The binder covers a mostly helical surface on a bacterial four helix bundle protein. A nonpolar strip runs along its middle, with aromatic side chains toward one end and charged ones at the edges and the other end.

Target sequence: MFRFKKFQVYKDSKEFVKFCENVISKTKINHNKDLTVQIRRAMLSVILNIAEGSGCDTDKEFSRFLEISLRSVYEIVAAFDFAYDINLISELSFKEIENKAEQICKQLNGFRRSLKNKNVQL

Starting minibinder, 67 residues: MRKSPFSDEDLRELVNLAALLLGGTGNEADYRRAVSVIRRLARDEEEARRLIRQIERAFRFGRRAAQ

In silico complex, binder last:
Amino acid sequence: MFRFKKFQVYKDSKEFVKFCENVISKTKINHNKDLTVQIRRAMLSVILNIAEGSGCDTDKEFSRFLEISLRSVYEIVAAFDFAYDINLISELSFKEIENKAEQICKQLNGFRRSLKNKNVQL
Amino acid sequence: MRKSPFSDEDLRELVNLAALLLGGTGNEADYRRAVSVIRRLARDEEEARRLIRQIERAFRFGRRAAQ
Repeated sequence: MFRFKKFQVYKDSKEFVKFCENVISKTKINHNKDLTVQIRRAMLSVILNIAEGSGCDTDKEFSRFLEISLRSVYEIVAAFDFAYDINLISELSFKEIENKAEQICKQLNGFRRSLKNKNVQL
Repeated sequence: MRKSPFSDEDLRELVNLAALLLGGTGNEADYRRAVSVIRRLARDEEEARRLIRQIERAFRFGRRAAQ
């Protein structure tokens, strides 16, 4: 029942962090080591908390790790917002990050909702 | 000293390896390299064990999802 949604969330999370890395590499963020470390630690947290949740015995624990991943996405957006505020990226680049983050947040929340409703078939 | 905080280059490599393993396109050599990076960079044994467990789960999940 949830296999397709599990796979899609993992694919989308991988693509999101790859997109974030591309923005870091192409912008002045790359010259700010403290900010790059902050963003990359959050990127790692997104990936690894999804992975850790997938190994849990219960859907409740899986959902909790997905929540941690979600909070890490918010941290990434906040860091790119700061990068925009101090002129390391353009408004266009920040809006691209924000739009993609919204998509991954929808996927994470939809998956968490599906775990709560695991007995519902469509 | 390898107990220093993660460098940004080592973090970039670890993110790439984690994404590769989670996506199902990573192999055993990628897994071993991720473990090697973690052991080089972790501040203490607790952090190393936690990150290695997470990388192992990413590897296992990626293999299952690819089937």

The structures and outcomes here are all computational, so a prediction rather than an assay decides how each design fares. Each is built on and compared with the best so far, called the working design.

Binder D8, in helix 1, hydrogen bonds to target T36 and makes a backbone hydrogen bond with target R40. Would you expect D8S to destabilise the complex?

Yes, it is predicted to be greatly destabilised, and no reliable binding pose emerges. Serine is shorter and uncharged, so it may be a poorer anchor beside the target's arginine.

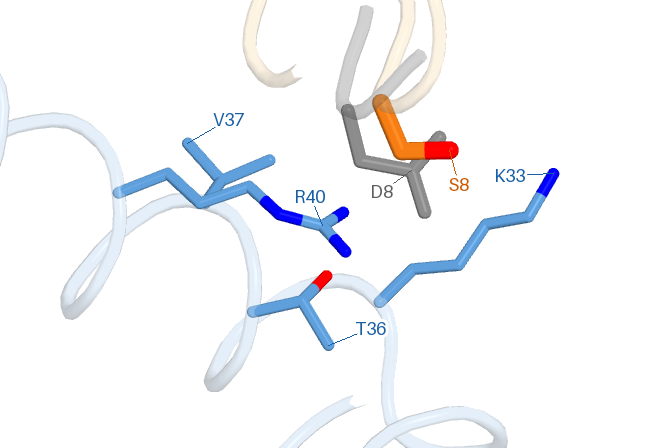
D8S laid onto the earlier pose near target K33, T36, V37 and R40, with the old side chain gray, the new one orange and target residues blue. Here and below, any dashes link polar atoms that lie close in one sampled model; a bond that most other predictions lack is treated as absent in the text.

Binder V15, in helix 1, rests against target M43 and L44. Can you tell whether V15F improves or worsens binding?

It worsens predicted binding sharply, leaving the binder's placement uncertain. Both side chains are nonpolar, so the likely problem is an aromatic ring too large for the space.

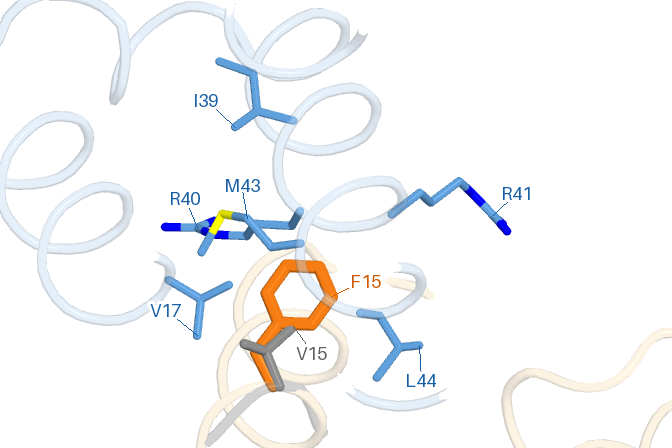
V15F laid onto the earlier pose, near target V17, R40, M43 and L44.

Binder R64, in helix 3, has no lasting contact with the target. In which direction does R64E shift affinity?

Neither; predicted affinity is about the same. The glutamate also finds no consistent partner, which probably explains why reversing the charge matters so little. R64 stays.

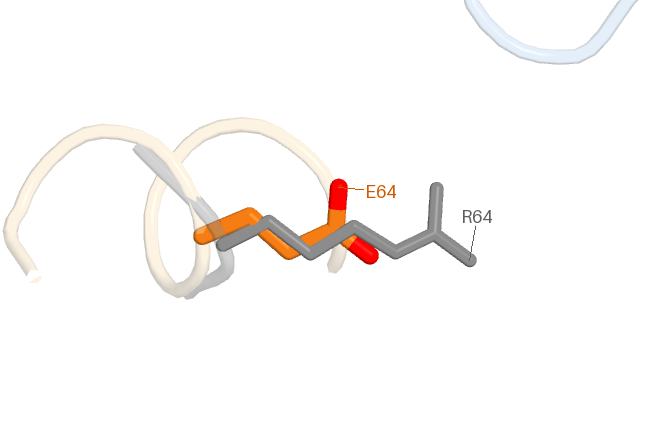
R64E, with no target residue close enough to be drawn.

Binder A19, in helix 1, grazes target K14 and I47, while binder R57, in helix 3, lies against target E52 and hydrogen bonds to its backbone. Is A19S+R57A an upgrade for binding?

Yes, it is a large predicted upgrade and becomes the working design. S19 lightly contacts target K14, V17 and I47, A57 sits against target A51, and binder Q54 gains a hydrogen bond to target N49. Removing the long arginine may let helix 3 settle better, but neither substitution can be credited alone.

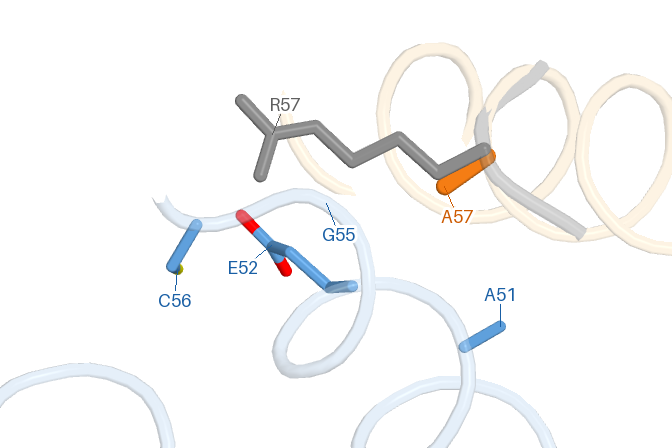
R57A beside target A51, E52, G55 and C56.

Binder L41, in helix 2, just reaches target R41. Binder Q54, in helix 3, lies against target L48 and E52 and hydrogen bonds to N49 and E52. True or false: L41F+Q54L would boost affinity?

False; predicted affinity falls steeply, with no dependable pose. Leucine cannot make glutamine's side-chain hydrogen bonds, and phenylalanine may crowd its neighbours. Either or both could be responsible.

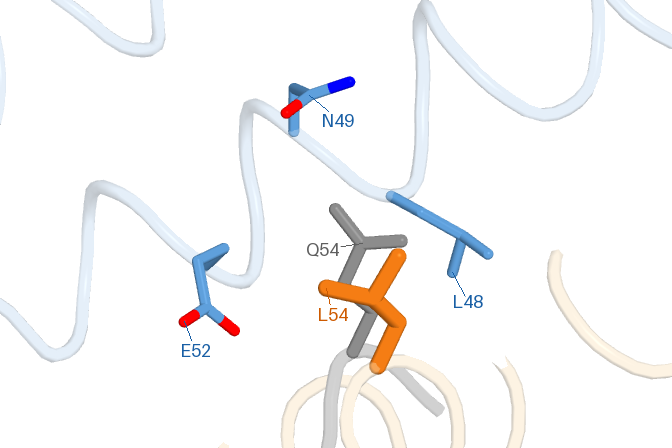
Q54L beside target L48, N49 and E52.

Binder R12, in helix 1, forms a salt bridge with target E21 and also lies against the like-charged target R40. Should the R12E design bind worse than the working design?

Yes, it is predicted to bind far worse. E12 forms a salt bridge with target R40, and binder A18 gains contact with target I47, but the new negative charge sits close to target E21. The pairing with E21 appears to be the more valuable one.

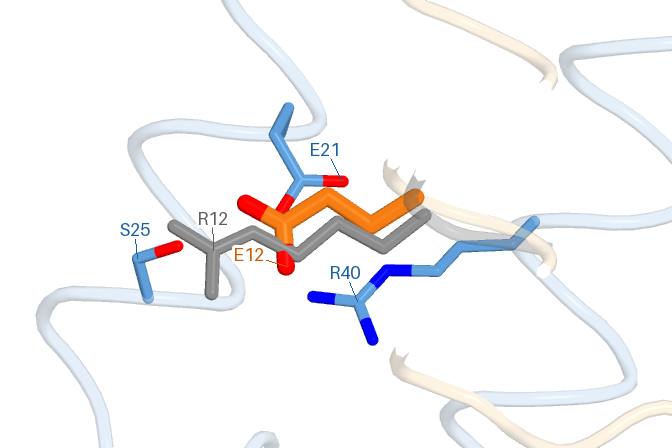
R12E among target E21, S25 and R40.

Binder L41 has only its glancing contact with target R41. Would you expect L41V to destabilise the complex?

No, the complex is predicted to be stabilised, and L41V joins the working design. Valine brushes target R41 just as lightly, so the contacts do not explain the gain.

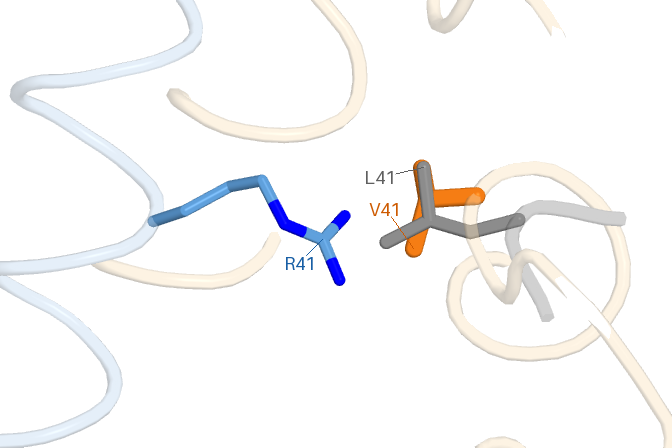
Binder L41V beside target R41.

Binder R12 still pairs with target E21 next to R40, and binder R64 still lacks a regular partner. Does R12E+R64E improve or worsen binding?

It greatly worsens predicted binding. E12 again pairs with target R40 while sitting near the like-charged E21. E64 grazes target R3, and binder G23 gains a backbone hydrogen bond with target Y10. The earlier single substitutions point to R12E as the likely cause.

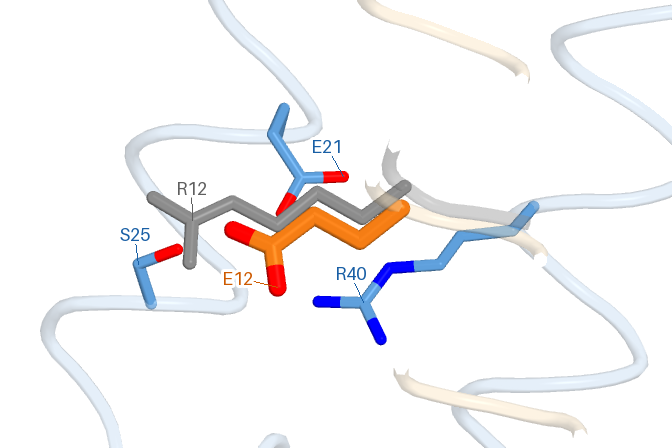
R12E from the double substitution, with target E21, S25 and R40.

In the working design, now carrying V41, binder R12 lies against target E21 and R40. Which way does R12E alone shift affinity?

Downward; predicted affinity drops a long way. The salt bridge again switches from target E21 to R40, and binder D8 gains a hydrogen bond to target T36. The loss occurs without R64E, supporting the idea that a negative charge beside target E21 is costly.

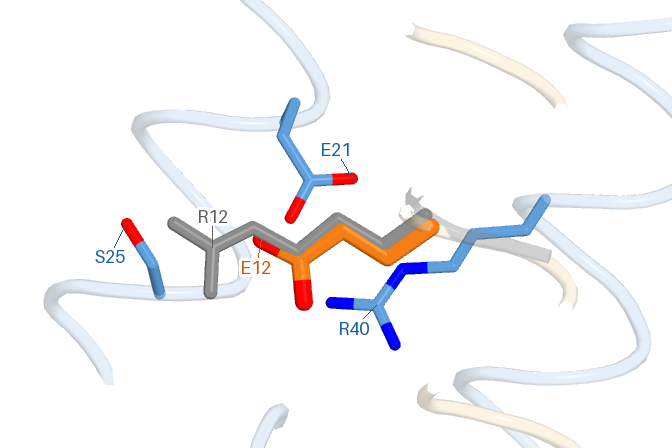
R12E alone, with target E21, S25 and R40.

Binder D8 now touches target K33 and keeps its backbone hydrogen bond with target R40. Is D8S an upgrade over this working design?

No, it is a predicted downgrade. The binder shifts, with S8 hydrogen bonding to target E21 and binder F6 meeting target R40 and L44. Meanwhile binder L11 leaves target V37 and R41, and binder R12 no longer rests on target E21. Aspartate seems to help hold helix 1 in register.

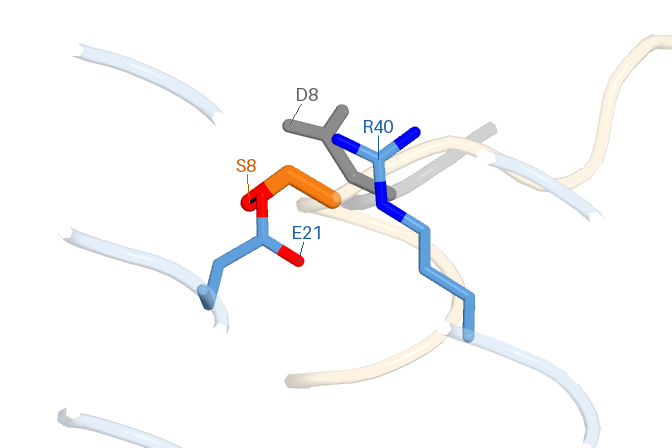
D8S near target E21 and R40, with the old binder laid onto the new pose.

Binder F61, in helix 3, nestles among target K6, F7, Y10 and S54. True or false: F61A would boost affinity?

True, predicted affinity goes up, and F61A is carried forward. A61 contacts only target Y10, while binder L22 gains contact with target I47. Although the ring touches more residues, its bulk may keep the neighbouring surfaces from fitting closely.

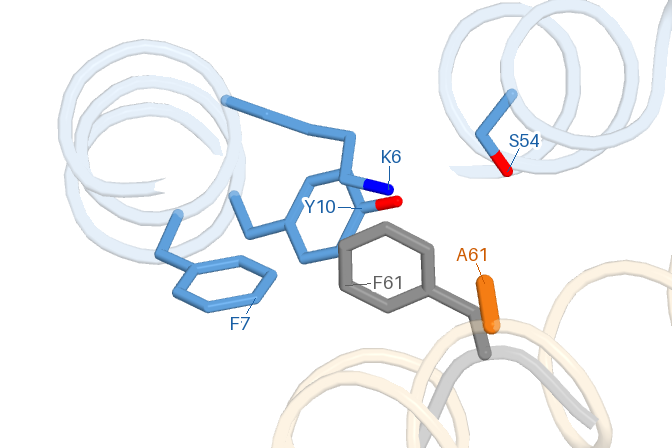
F61A among target K6, F7, Y10 and S54.

Binder L14, in helix 1, leans on target L44. In deciding what to keep, should we expect L14Y to bind worse than the working design?

Yes, predicted binding is much worse, and no trustworthy pose is found. Tyrosine's larger, rigid ring and polar hydroxyl probably suit this snug nonpolar contact poorly.

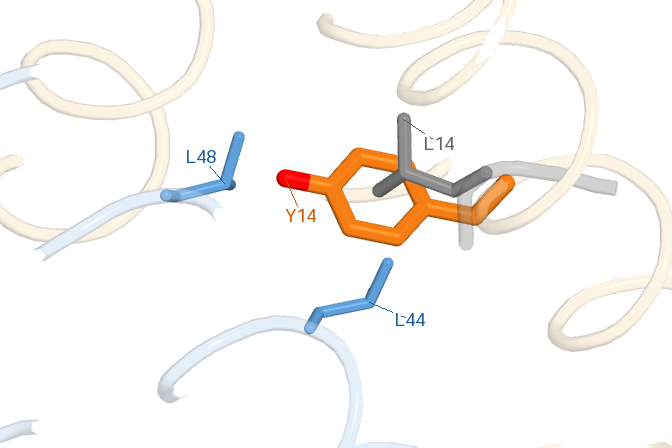
L14Y beside target L44 and L48.

Binder L22, in helix 1, fits against target Y10, I47 and A51. Would you expect L22Q to destabilise the complex?

Yes, the modelled complex is strongly destabilised. Glutamine still reaches target Y10 and I47 but loses A51. Burying a polar amide in this largely hydrophobic patch likely costs interactions with water that the target does not replace.

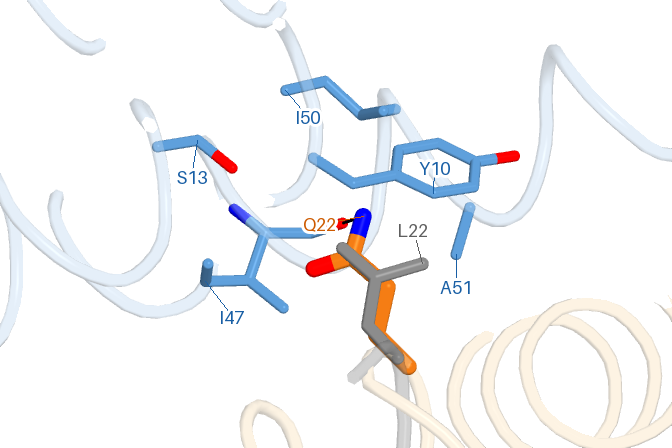
L22Q among target Y10, S13, I47, I50 and A51.

Binder R64 now brushes target R3. Can you tell whether R64E improves or worsens binding here?

Neither; the prediction looks neutral, and R64 stays. E64 also only brushes target R3, probably too loosely for the opposite charges to help. Binder R12 loses its salt bridge with target E21 without evident cost, so that bridge alone may not explain the R12E results.

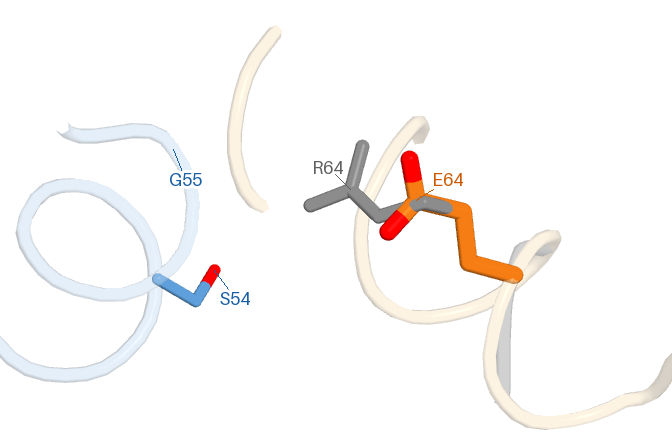
R64E near target S54 and G55.

Binder D8 now touches target K33 and T36, forms salt bridges with K33 and R40, and keeps its backbone hydrogen bond with R40. Binder R12 pairs with target E21 beside R40. In which direction does D8S+R12E shift affinity?

Downward; predicted affinity drops. S8 lies against target E21, and E12 has no lasting target contact. Losing the charge pairs at both positions is a plausible cause, though their shares cannot be separated.

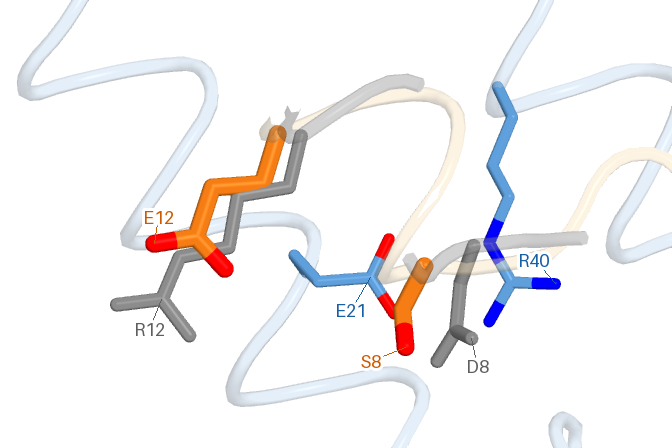
D8S+R12E near target E21 and R40, with the old binder laid onto the new pose.

Binder A65, in helix 3, sits against target F7 and Y10. Is A65I an upgrade for binding?

No, it is predicted to be a sideways move, and A65 stays. Isoleucine meets the same aromatic rings, while binder D8 no longer rests on target K33. There seems to be room for the extra bulk but little reward for it.

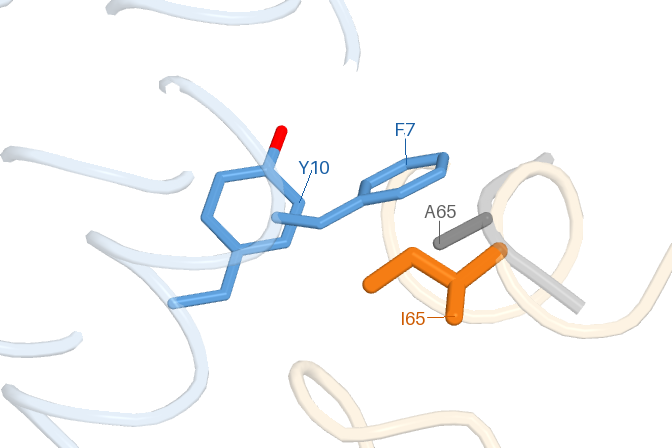
A65I beside target F7 and Y10.

Binder R12 holds its salt bridge with target E21 alongside R40, and binder R64 grazes target R3. True or false: with A61 in place, R12E+R64E would boost affinity?

False; predicted affinity falls sharply. Neither glutamate keeps a target contact, and the pose shifts. Binder F6 moves onto target R40 and L44, binder D8 loses its contact with target K33 and backbone hydrogen bond with R40, and binder L11 leaves target V37. Since R64E alone is neutral in this working design, R12E is again the likely cause.

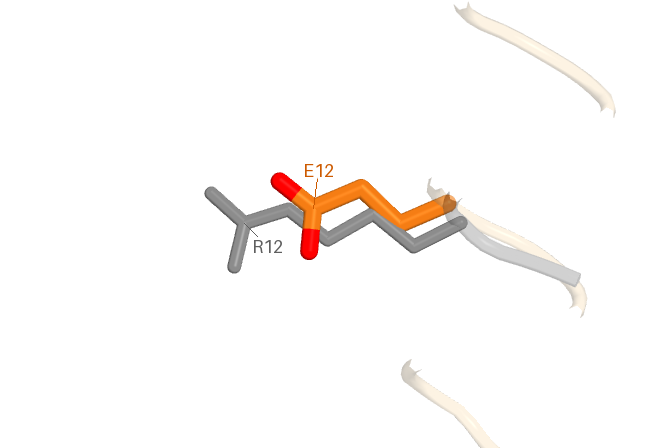
R12E with the old binder laid onto the new pose and no target residue close enough to be drawn.

Binder E47, in helix 3, forms a salt bridge with target R41. Should the E47Y design bind worse than the working design?

No, it is predicted to bind about as well, and E47 stays. Tyrosine finds no regular partner, and binder V41 and R43 also lose contacts with target R41. A new salt bridge from binder R50 to target E52, along with less repulsion between binder R43 and target R41, may offset those losses.

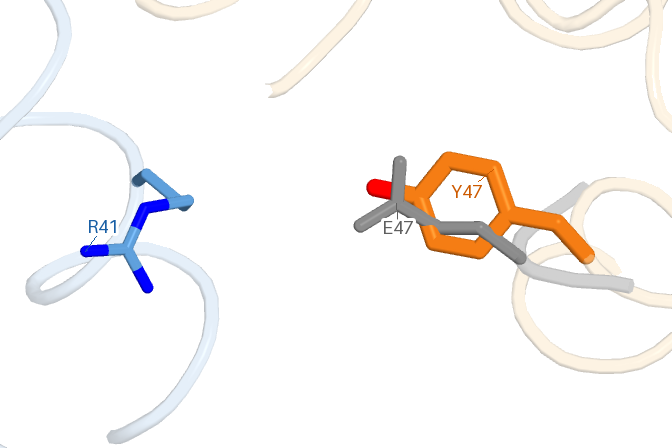
E47Y beside target R41.

The best design overall is A19S+L41V+R57A+F61A. It is predicted to bind far better than the start, and its interface is modelled with confidence.

Final sequence: MRKSPFSDEDLRELVNLASLLLGGTGNEADYRRAVSVIRRVARDEEEARRLIRQIEAAFRAGRRAAQ

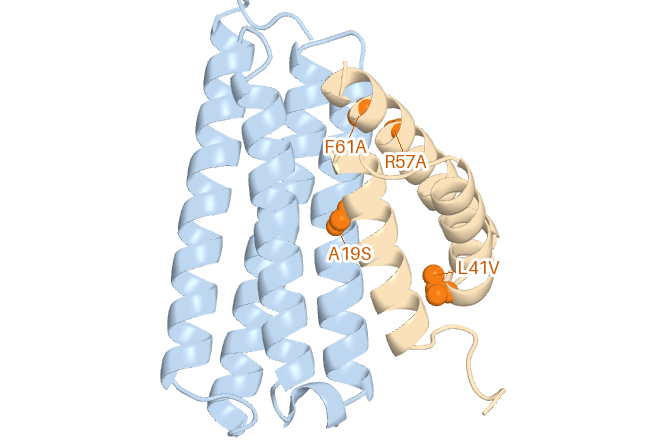
The final complex, with the target pale blue, the binder pale orange and the side chains that differ from the start as orange spheres.

The predictions favor a binder whose helix 1 lays aliphatic side chains along the target's nonpolar strip: L11 on target V37, R40 and R41, L14 on target L44, V15 on target V17, M43 and L44, and L22 on target Y10, I47 and A51. At the charged end, they favor an acidic D8 facing target K33 and R40, and a basic R12 facing target E21.

On helix 3, binder Q54 hydrogen bonds to target N49 and E52, though its value is not tested alone. Smaller side chains are favored at several binder positions: alanine at 61, valine at 41 in helix 2, and alanine at 57 when paired with serine at 19. Binder positions 47, 64 and 65 tolerate the substitutions tried without a predicted gain. The predictions argue against aromatic bulk at binder positions 14 and 15, a polar amide at 22, serine at 8, a negative charge at 12, and the combination L41F+Q54L.